Client: The target is a core-binding (CB) domain-containing protein from an unclassified Sphingomonas, possibly a single domain of it: MQANAKGVAAGAGGRFELAFAAQFKGGASQPASALPPPDIRDMTPREMADYGFRLFGEGAIDIHTLHRFRRELIATAGTPAADIKMDFAAQARDRLAHLDEVFEPKSSTSYRSLRRLLDFARS

The starting nanobody, numbered sequentially rather than by an antibody scheme, is: QVQLQESGGGLVQAGGSLRLSCKASGILFRDFDPTWYRQAPGKERELVALIFSNGLAHTVDSVKGRFTISRDNVQNTVYLEMNNLKPEDTAVYYCNALSSRRALSYWGQGTQVTVSS

Predicted complex (target, then binder):
């Protein structure tokens, strides 16, 4: 139960990763390599939050990027919108275009977290 | 009726300390990932700290080393210990509980923290 407590970046399959693997539940889930990686261009807010949680536990993203993954679920929880597919890469690109227009430093947390989010849009 | 109630805010001099509490009723924090957010006047609400169900706690860089999030699942309460407070920490602090599996999100009413220089 303490895998994420042992360091997210250094974790070798922590509790968070086990919890995500358990999302394929029934105790006989498909091997991870048999499923395509999620593509943020076609995900629901619920799926984004779950995917971000897994990535964070693996040390692949920082807490600021995790917040980007969770933000839409926080806004839509309790409504049908939490389970409607959206293109989160398009949202991120629109937000980045706005940051460029206002000359937000590319080193800022806002800029870097949106850029990092885009790494999870396939192709 | 789900209710999150923040407490522990107030006015403090720079360099001082405060401890915020968020007590839940109608849900069990052990089933959620509690998060502290803050919102300064004229700014967007921003994440401050997060604690997972496995107890692993994380804070954003601007408060790292000064703020600590923790929880007590028996008392169904989440804390934010704030040390070495600075005027830029002045904000309303909000407790949030999120369950992605259940697509549930609850907010408290907020507690004001004011740090005078």
């Amino acid at each position: 139960m303490q895998a994420n407590a042992k360091g997210v970046a250094a974790g070798a399959g922590g509790r968070f990763e086990l919890a995500f693997a358990a999302q394929f539940k029934g105790g006989a889930s498909q091997p991870a390599s048999a499923l395509p990686p999620p593509d943020i261009r076609d995900m629901t807010p619920r799926e984004m939050a779950d995917y971000g949680f897994r990535l964070f536990g693996e040390g692949a993203i920082d807490i600021h990027t995790l917040h980007r993954f969770r933000r839409e679920l926080i806004a839509t929880a309790g409504t049908p919108a939490a389970d409607i597919k959206m293109d989160f890469a398009a949202q991120a690109r629109d937000r980045l275009a706005h940051l460029d227009e206002v000359f937000e430093p590319k080193s800022s947390t806002s800029y870097r977290s949106l850029r990092r989010l885009l790494d999870f849009a396939r192709s | 009726q789900v209710q999150l109630q923040e407490s522990g805010g107030g006015l403090v001099q720079a360099g001082g300390s405060l401890r915020l509490s968020c007590k839940a009723s109608g849900i069990l924090f052990r089933d959620f990932d509690p998060t502290w957010y803050r919102q300064a006047p004229g700014k967007e609400r921003e994440l401050v700290a997060l604690i997972f169900s496995n107890g692993l706690a994380h804070t954003v860089d601007s408060v790292k080393g000064r703020f600590t999030i923790s929880r007590d699942n028996v008392q169904n309460t989440v804390y934010l210990e704030m040390n070495n407070l600075k005027p830029e920490d002045t904000a309303v602090y909000y407790c949030n509980a999120l369950s992605s599996r259940r697509a549930l999100s609850y907010w408290g009413q907020g507690t004001q923290v004011t740090v005078s220089s």

Consultant: All structures and binding effects here are computed, not measured in a laboratory.

Client: With the starting nanobody as the reference, what does F32Y do?

Consultant: It is computed to be about neutral. Neither side chain at this CDR1 position keeps steady contact with the target, so the added hydroxyl has no evident partner. Binder L50 and V60 gain packing against target I63, without a clear benefit. The reference stays.

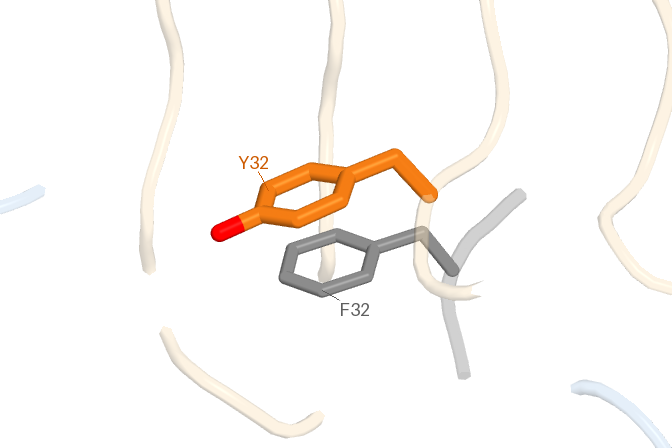
F32Y, with no target residue close enough to draw; close-ups show the old side chain in gray, the new in orange and target residues in blue. Each close-up shows one of several predicted models, with close polar atoms joined by dashes; a bond that most other predictions lack is treated as absent in the text.

Client: What about L50Y, in CDR2?

Consultant: The calculation strongly disfavors it. The leucine only grazes target I63, L66 and R70, yet tyrosine leaves no reliable binding pose. The space may be too tight for a ring, though that is an inference.

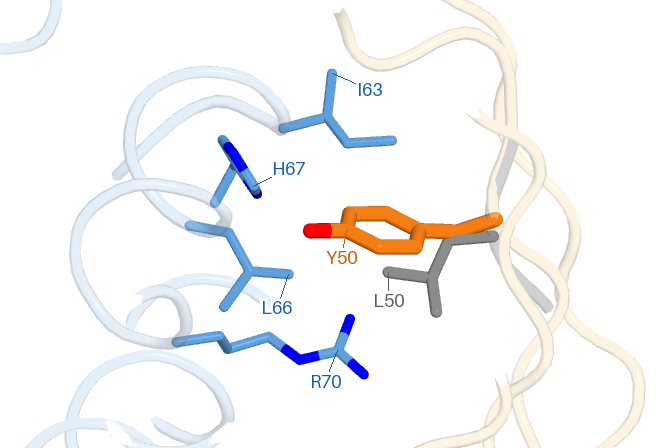
L50Y with target I63, L66, H67 and R70.

Client: And S100D, in CDR3?

Consultant: It comes out far behind in the prediction. The serine hydrogen-bonds to target D50 and, through its backbone, to target R46. With aspartate the complex cannot be placed confidently, plausibly because its negative charge is repelled by D50.

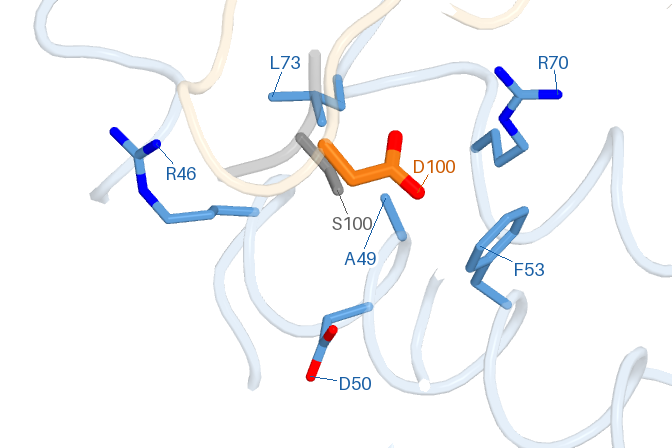
S100D with target R46, A49, D50, F53, R70 and L73.

Client: How does L50N fare?

Consultant: It is expected to reduce affinity. Of the leucine's light contacts, asparagine keeps only target I63, and the pose moves. Binder D33 gains a salt bridge to target R70, and binder H58 packs against I63, but a polar amide probably suits this largely nonpolar spot poorly.

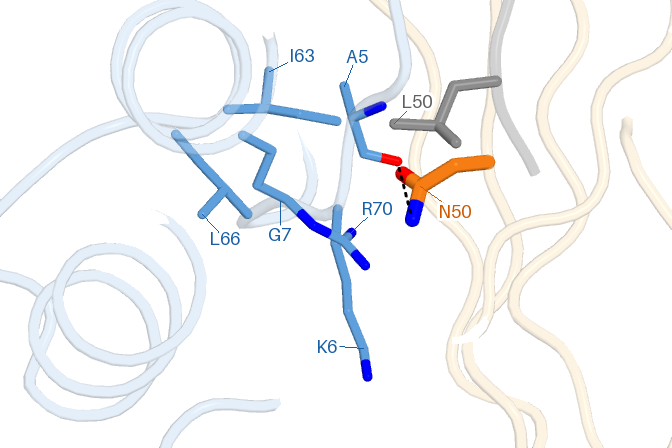
L50N with nearby target residues, including I63, L66 and R70.

Client: What happens with L98F, in CDR3?

Consultant: This variant is computed to be unfavorable. Phenylalanine rests on the same target residues as leucine, R70, L73 and I74, and contacts to target I63 and I74 appear elsewhere. The contacts don't explain the loss; the flat ring may simply fit less well.

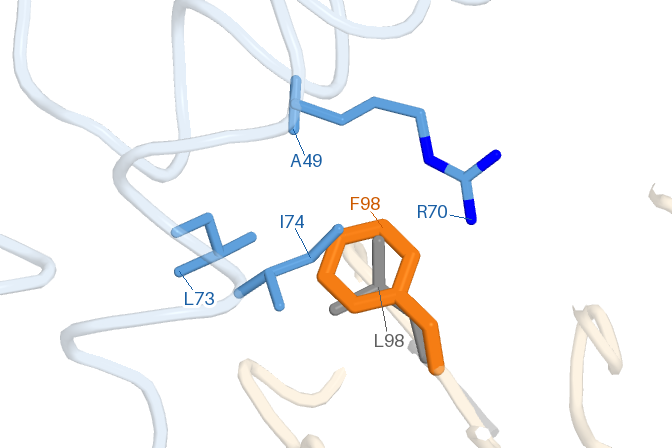
L98F with target A49, R70, L73 and I74.

Client: And L98V?

Consultant: Valine comes out behind in the prediction. Leucine's packing on target R70, L73 and I74 gives way to an uncertain pose. Valine is also nonpolar, but may be too short to span that patch.

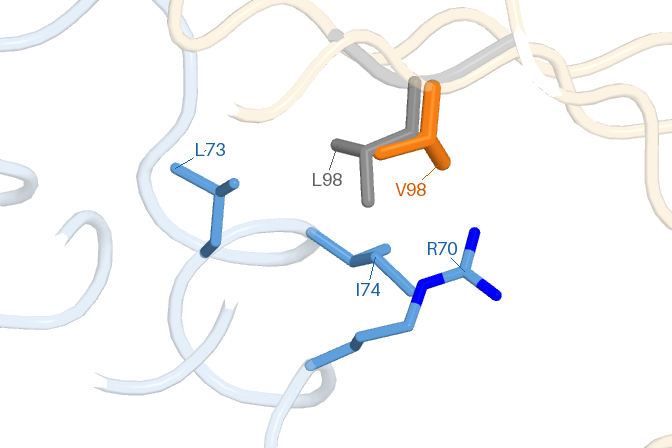
L98V with target R70, L73 and I74.

Client: What does T35I do in CDR1?

Consultant: The calculation disfavors it. Threonine brushes target R70, and isoleucine brushes I74 as well. Binder D33 forms a salt bridge to R70, while binder L50 and H58 pack on target I63. These gains leave the setback unexplained.

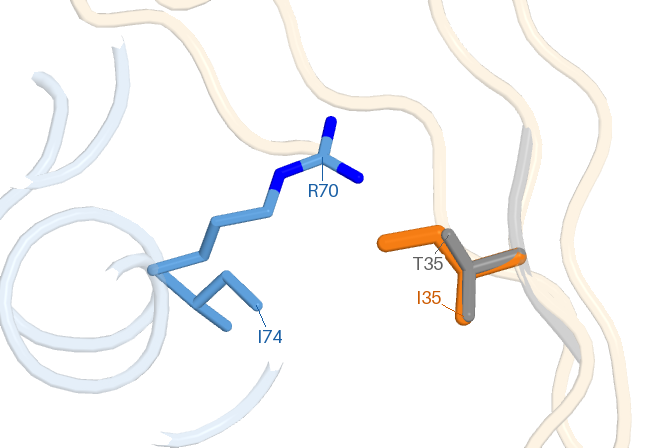
T35I with target R70 and I74.

Client: How about L50E?

Consultant: It is expected to reduce affinity. Glutamate trades leucine's light contacts for a salt bridge to target R70, the pose shifts, and binder E44 pairs with target R68. Burying a charge beside target I63 and L66 may cost more than the bridges return. With tyrosine and asparagine also behind, this site seems to prefer a medium-sized nonpolar residue.

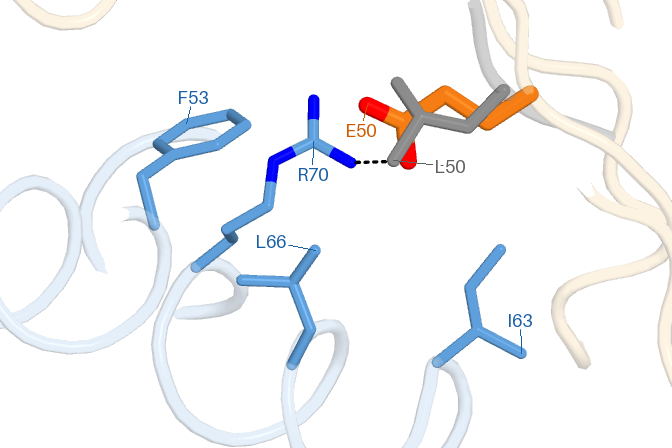
L50E with target F53, I63, L66 and R70.

Client: What is the result for P34M, in CDR1?

Consultant: It is favored by the calculation and becomes the reference. Neither residue holds a steady target contact, so the effect is probably indirect, perhaps from releasing proline's constraint on the backbone. In the shifted pose, binder D33 forms a salt bridge to target R70, binder L50 packs on target I63, and binder S105 hydrogen-bonds to the backbone of target I74. Binder L47 loses its packing on target H67. Each gain also occurs in variants that fell behind, so none alone explains the result.

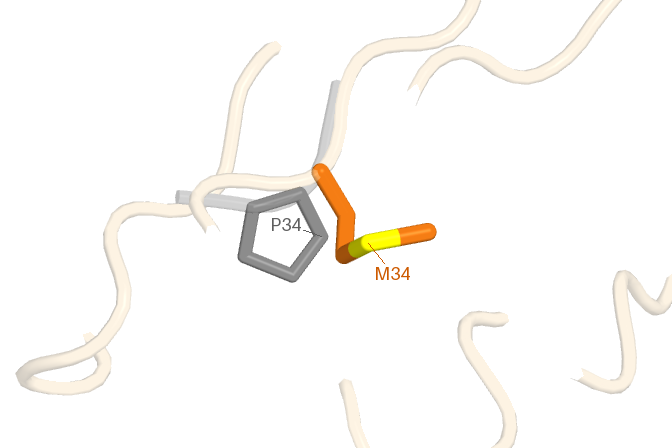
P34M, with no target residue close enough to draw.

Client: With M34 carried forward, what about R101D, in CDR3?

Consultant: It is computed to be unfavorable. Both residues hydrogen-bond to target R46 through the backbone, and aspartate gains no salt bridge to that arginine. The pose moves and binder H58 meets target I63, but the contacts offer no clear cause.

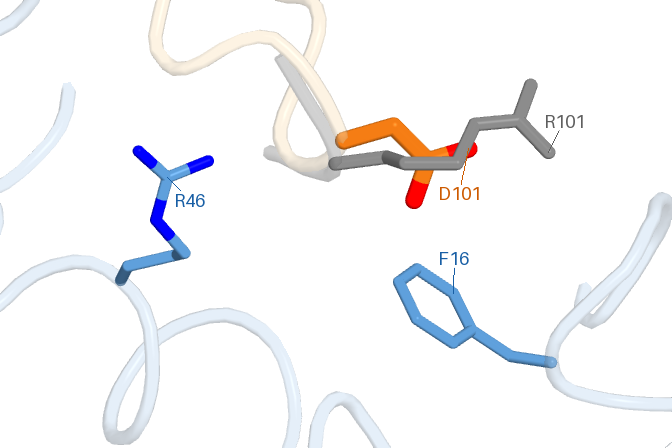
R101D with target F16 and R46.

Client: And L104F, in the same loop?

Consultant: The prediction puts it behind. Either side chain only skims target A77, but the pose changes, costing binder L50 its packing on target I63 and binder L98 its packing on target R70. Extra bulk here may disturb how the nanobody sits.

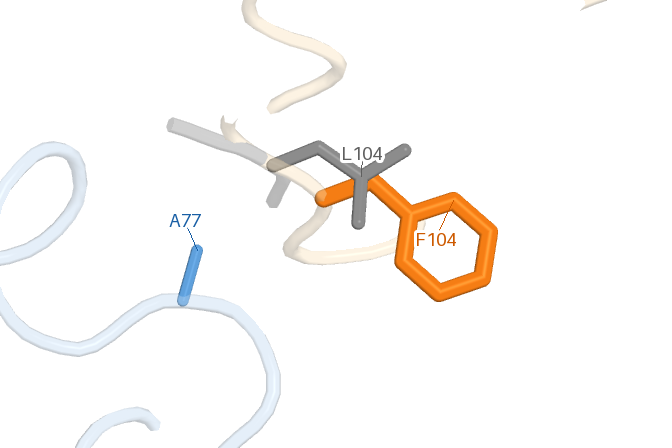
L104F with target A77.

Client: How does F52Y, in CDR2, compare?

Consultant: It is expected to reduce affinity sharply. Phenylalanine packs against target F53, F56 and L66, whereas tyrosine loses L66. The pose shifts and binder L50 leaves target I63, although binder T35, L47 and S100 gain contacts. The hydroxyl probably sits badly in this hydrophobic cluster.

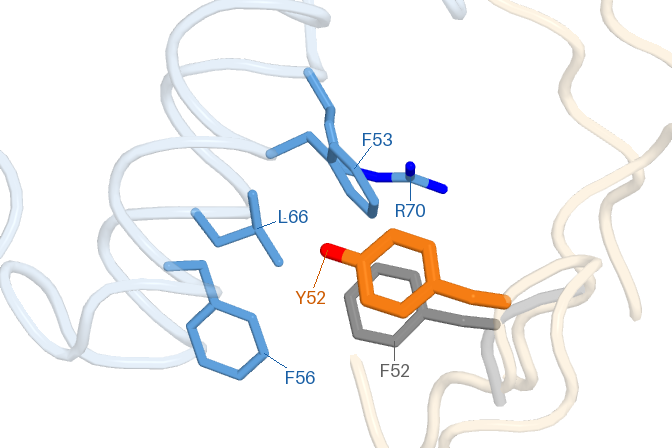
F52Y with target F53, F56, L66 and R70.

Client: What about L98N?

Consultant: The calculation strongly disfavors it. Where leucine covers target R70, L73 and I74, asparagine yields no dependable pose. A small polar amide is presumably a poor substitute for that nonpolar packing.

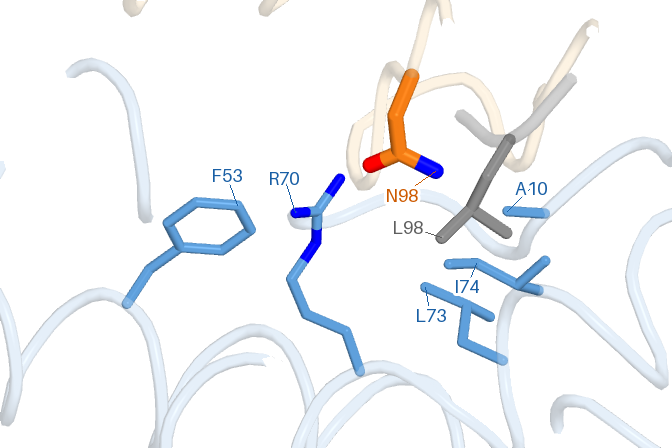
L98N with target A10, F53, R70, L73 and I74.

Client: And D33Q, in CDR1?

Consultant: This variant comes out behind in the prediction. Aspartate packs against target R70 and forms a salt bridge with it, while neutral glutamine only grazes R70 and F53. As the pose moves, binder T35 and L47 gain contacts, but binder F52 loses target L66 and binder S105 loses its hydrogen bond to target I74. The charge likely helps hold the arrangement.

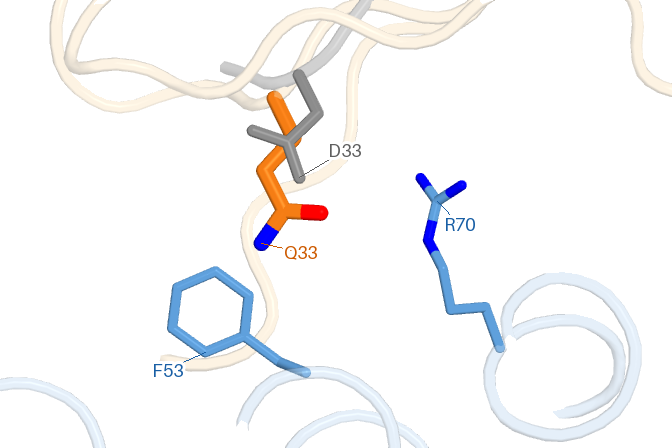
D33Q with target F53 and R70.

Client: What does L98V do now that M34 is present?

Consultant: It is computed to be strongly unfavorable. Valine keeps target I74 but loses R70 and L73, again suggesting too little reach. The shifted pose pairs binder E44 with target R95 and brings binder H58 onto target I63, without making up the difference.

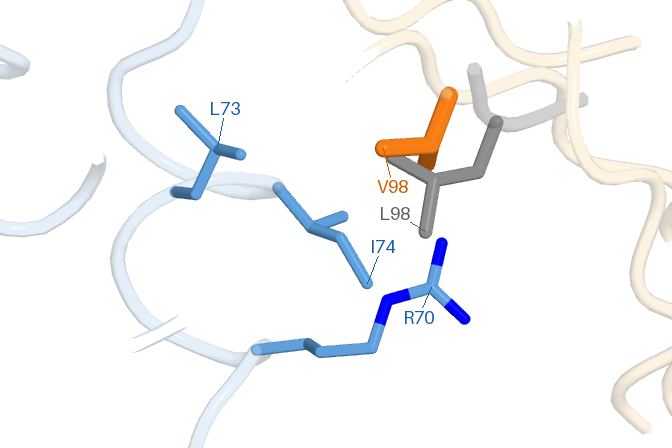
L98V with target R70, L73 and I74.

Client: How does L104A fare?

Consultant: It comes out ahead in the prediction and becomes the reference. Alanine, like leucine, has only glancing contact with target A77, but the pose adjusts and binder S100 gains a backbone hydrogen bond to target R46. Together with the phenylalanine result, this suggests that less bulk here lets CDR3 settle better.

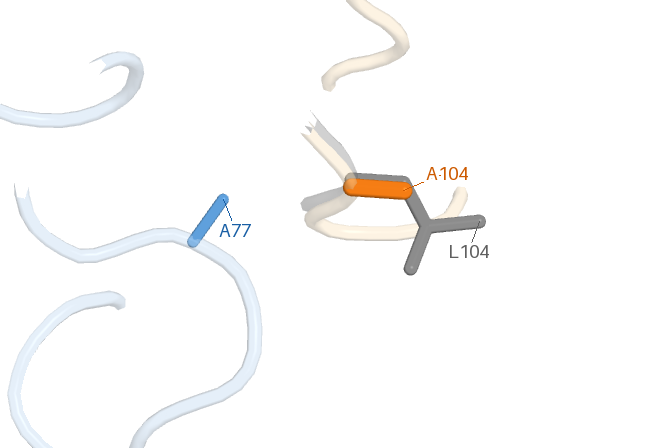
L104A with target A77.

Client: With M34 and A104 in place, what about F52L?

Consultant: The calculation disfavors it heavily. Leucine retains target F53 and F56 but loses L66, as tyrosine does. In the altered pose, binder L56 gains target F56 and binder H58 gains target I63. Hydrophobicity alone seems insufficient; the cluster appears to need phenylalanine's shape.

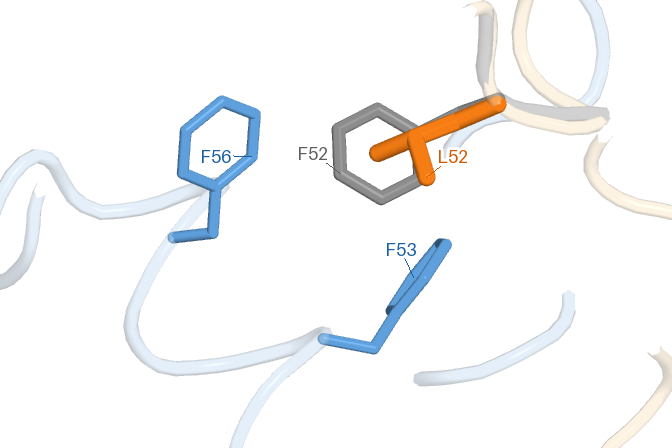
F52L with target F53 and F56, the old binder overlaid on the new pose.

Client: And R102I, in CDR3?

Consultant: It is expected to leave affinity about unchanged. Both side chains make only slight contact with target R46, so the charge here appears to matter little. The reference keeps R102.

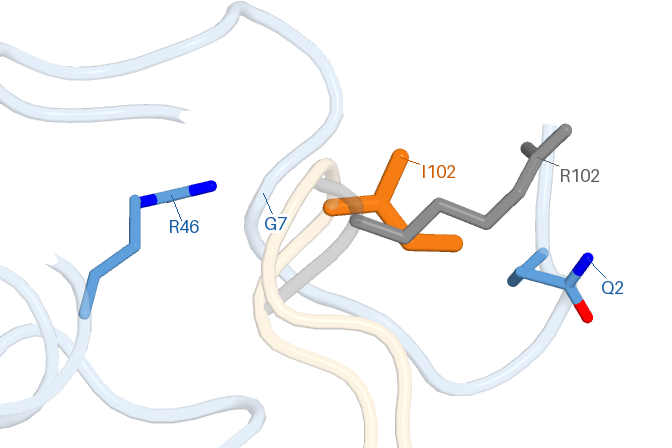
R102I with target Q2, G7 and R46, the old binder overlaid on the new pose.

Client: What happens with S100I?

Consultant: It is expected to enhance affinity, and it is kept. Isoleucine gives up serine's hydrogen bond to target D50, retains the backbone bond to R46, and packs against target A49, D50 and L73 in a shifted pose. Covering that surface is probably worth more than the lost bond, and unlike aspartate it brings no charge near D50.

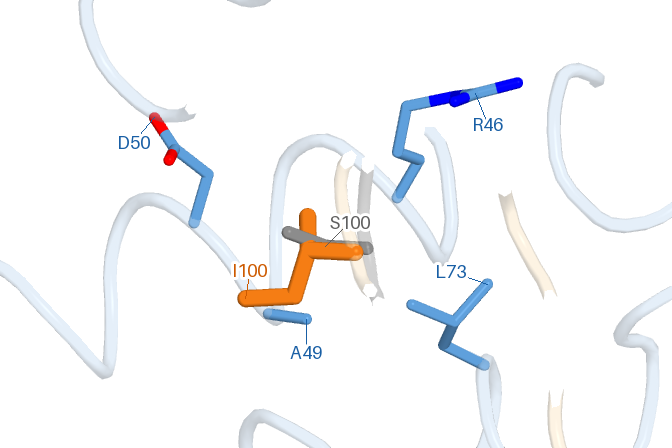
S100I with target R46, A49, D50 and L73, the old binder overlaid on the new pose.

Client: Which design is best overall?

Consultant: The one combining P34M, L104A and S100I comes out far ahead of the start in the prediction, with a confidently modelled interface: QVQLQESGGGLVQAGGSLRLSCKASGILFRDFDMTWYRQAPGKERELVALIFSNGLAHTVDSVKGRFTISRDNVQNTVYLEMNNLKPEDTAVYYCNALSIRRAASYWGQGTQVTVSS

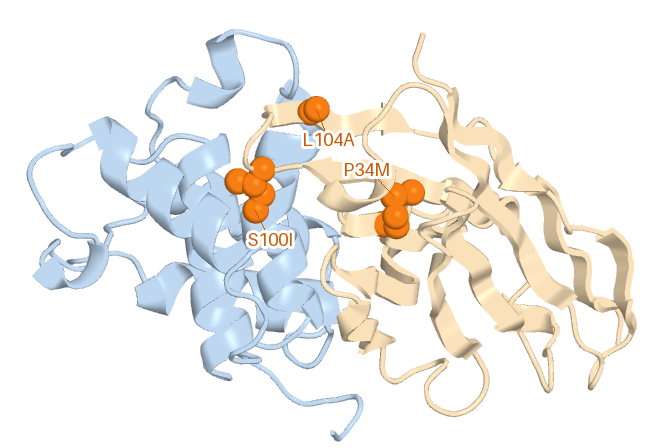
The final complex, with the target in pale blue, the binder in pale orange and side chains that differ from the start as orange spheres.

Client: So what does this target want from a binder?

Consultant: The predictions favor closely fitted nonpolar side chains on its helices. That means binder F52 against target F53, F56 and L66, binder L98 against R70, L73 and I74, binder I100 against A49, D50 and L73, and binder L50 against I63. They also favor an acidic binder D33 facing target R70, methionine over proline at binder position 34, and a small residue at 104.

CDR3 backbone bonds to target R46 and G78 support the modelled interface. So do binder Y37 on target H67, L47 on I63, H58 on F56, V60 on H64, S105 and W107 on I74, and E44 paired with R95, though no variant edits those binder positions.

The calculations argue against aspartate at binder 100 or 101, polar or aromatic replacements at 50, isoleucine at 35, added bulk at 104, and every replacement tried at 52 and 98. Positions 32 and 102 tolerate the edits tried. An extra contact or salt bridge does not by itself mean better predicted binding.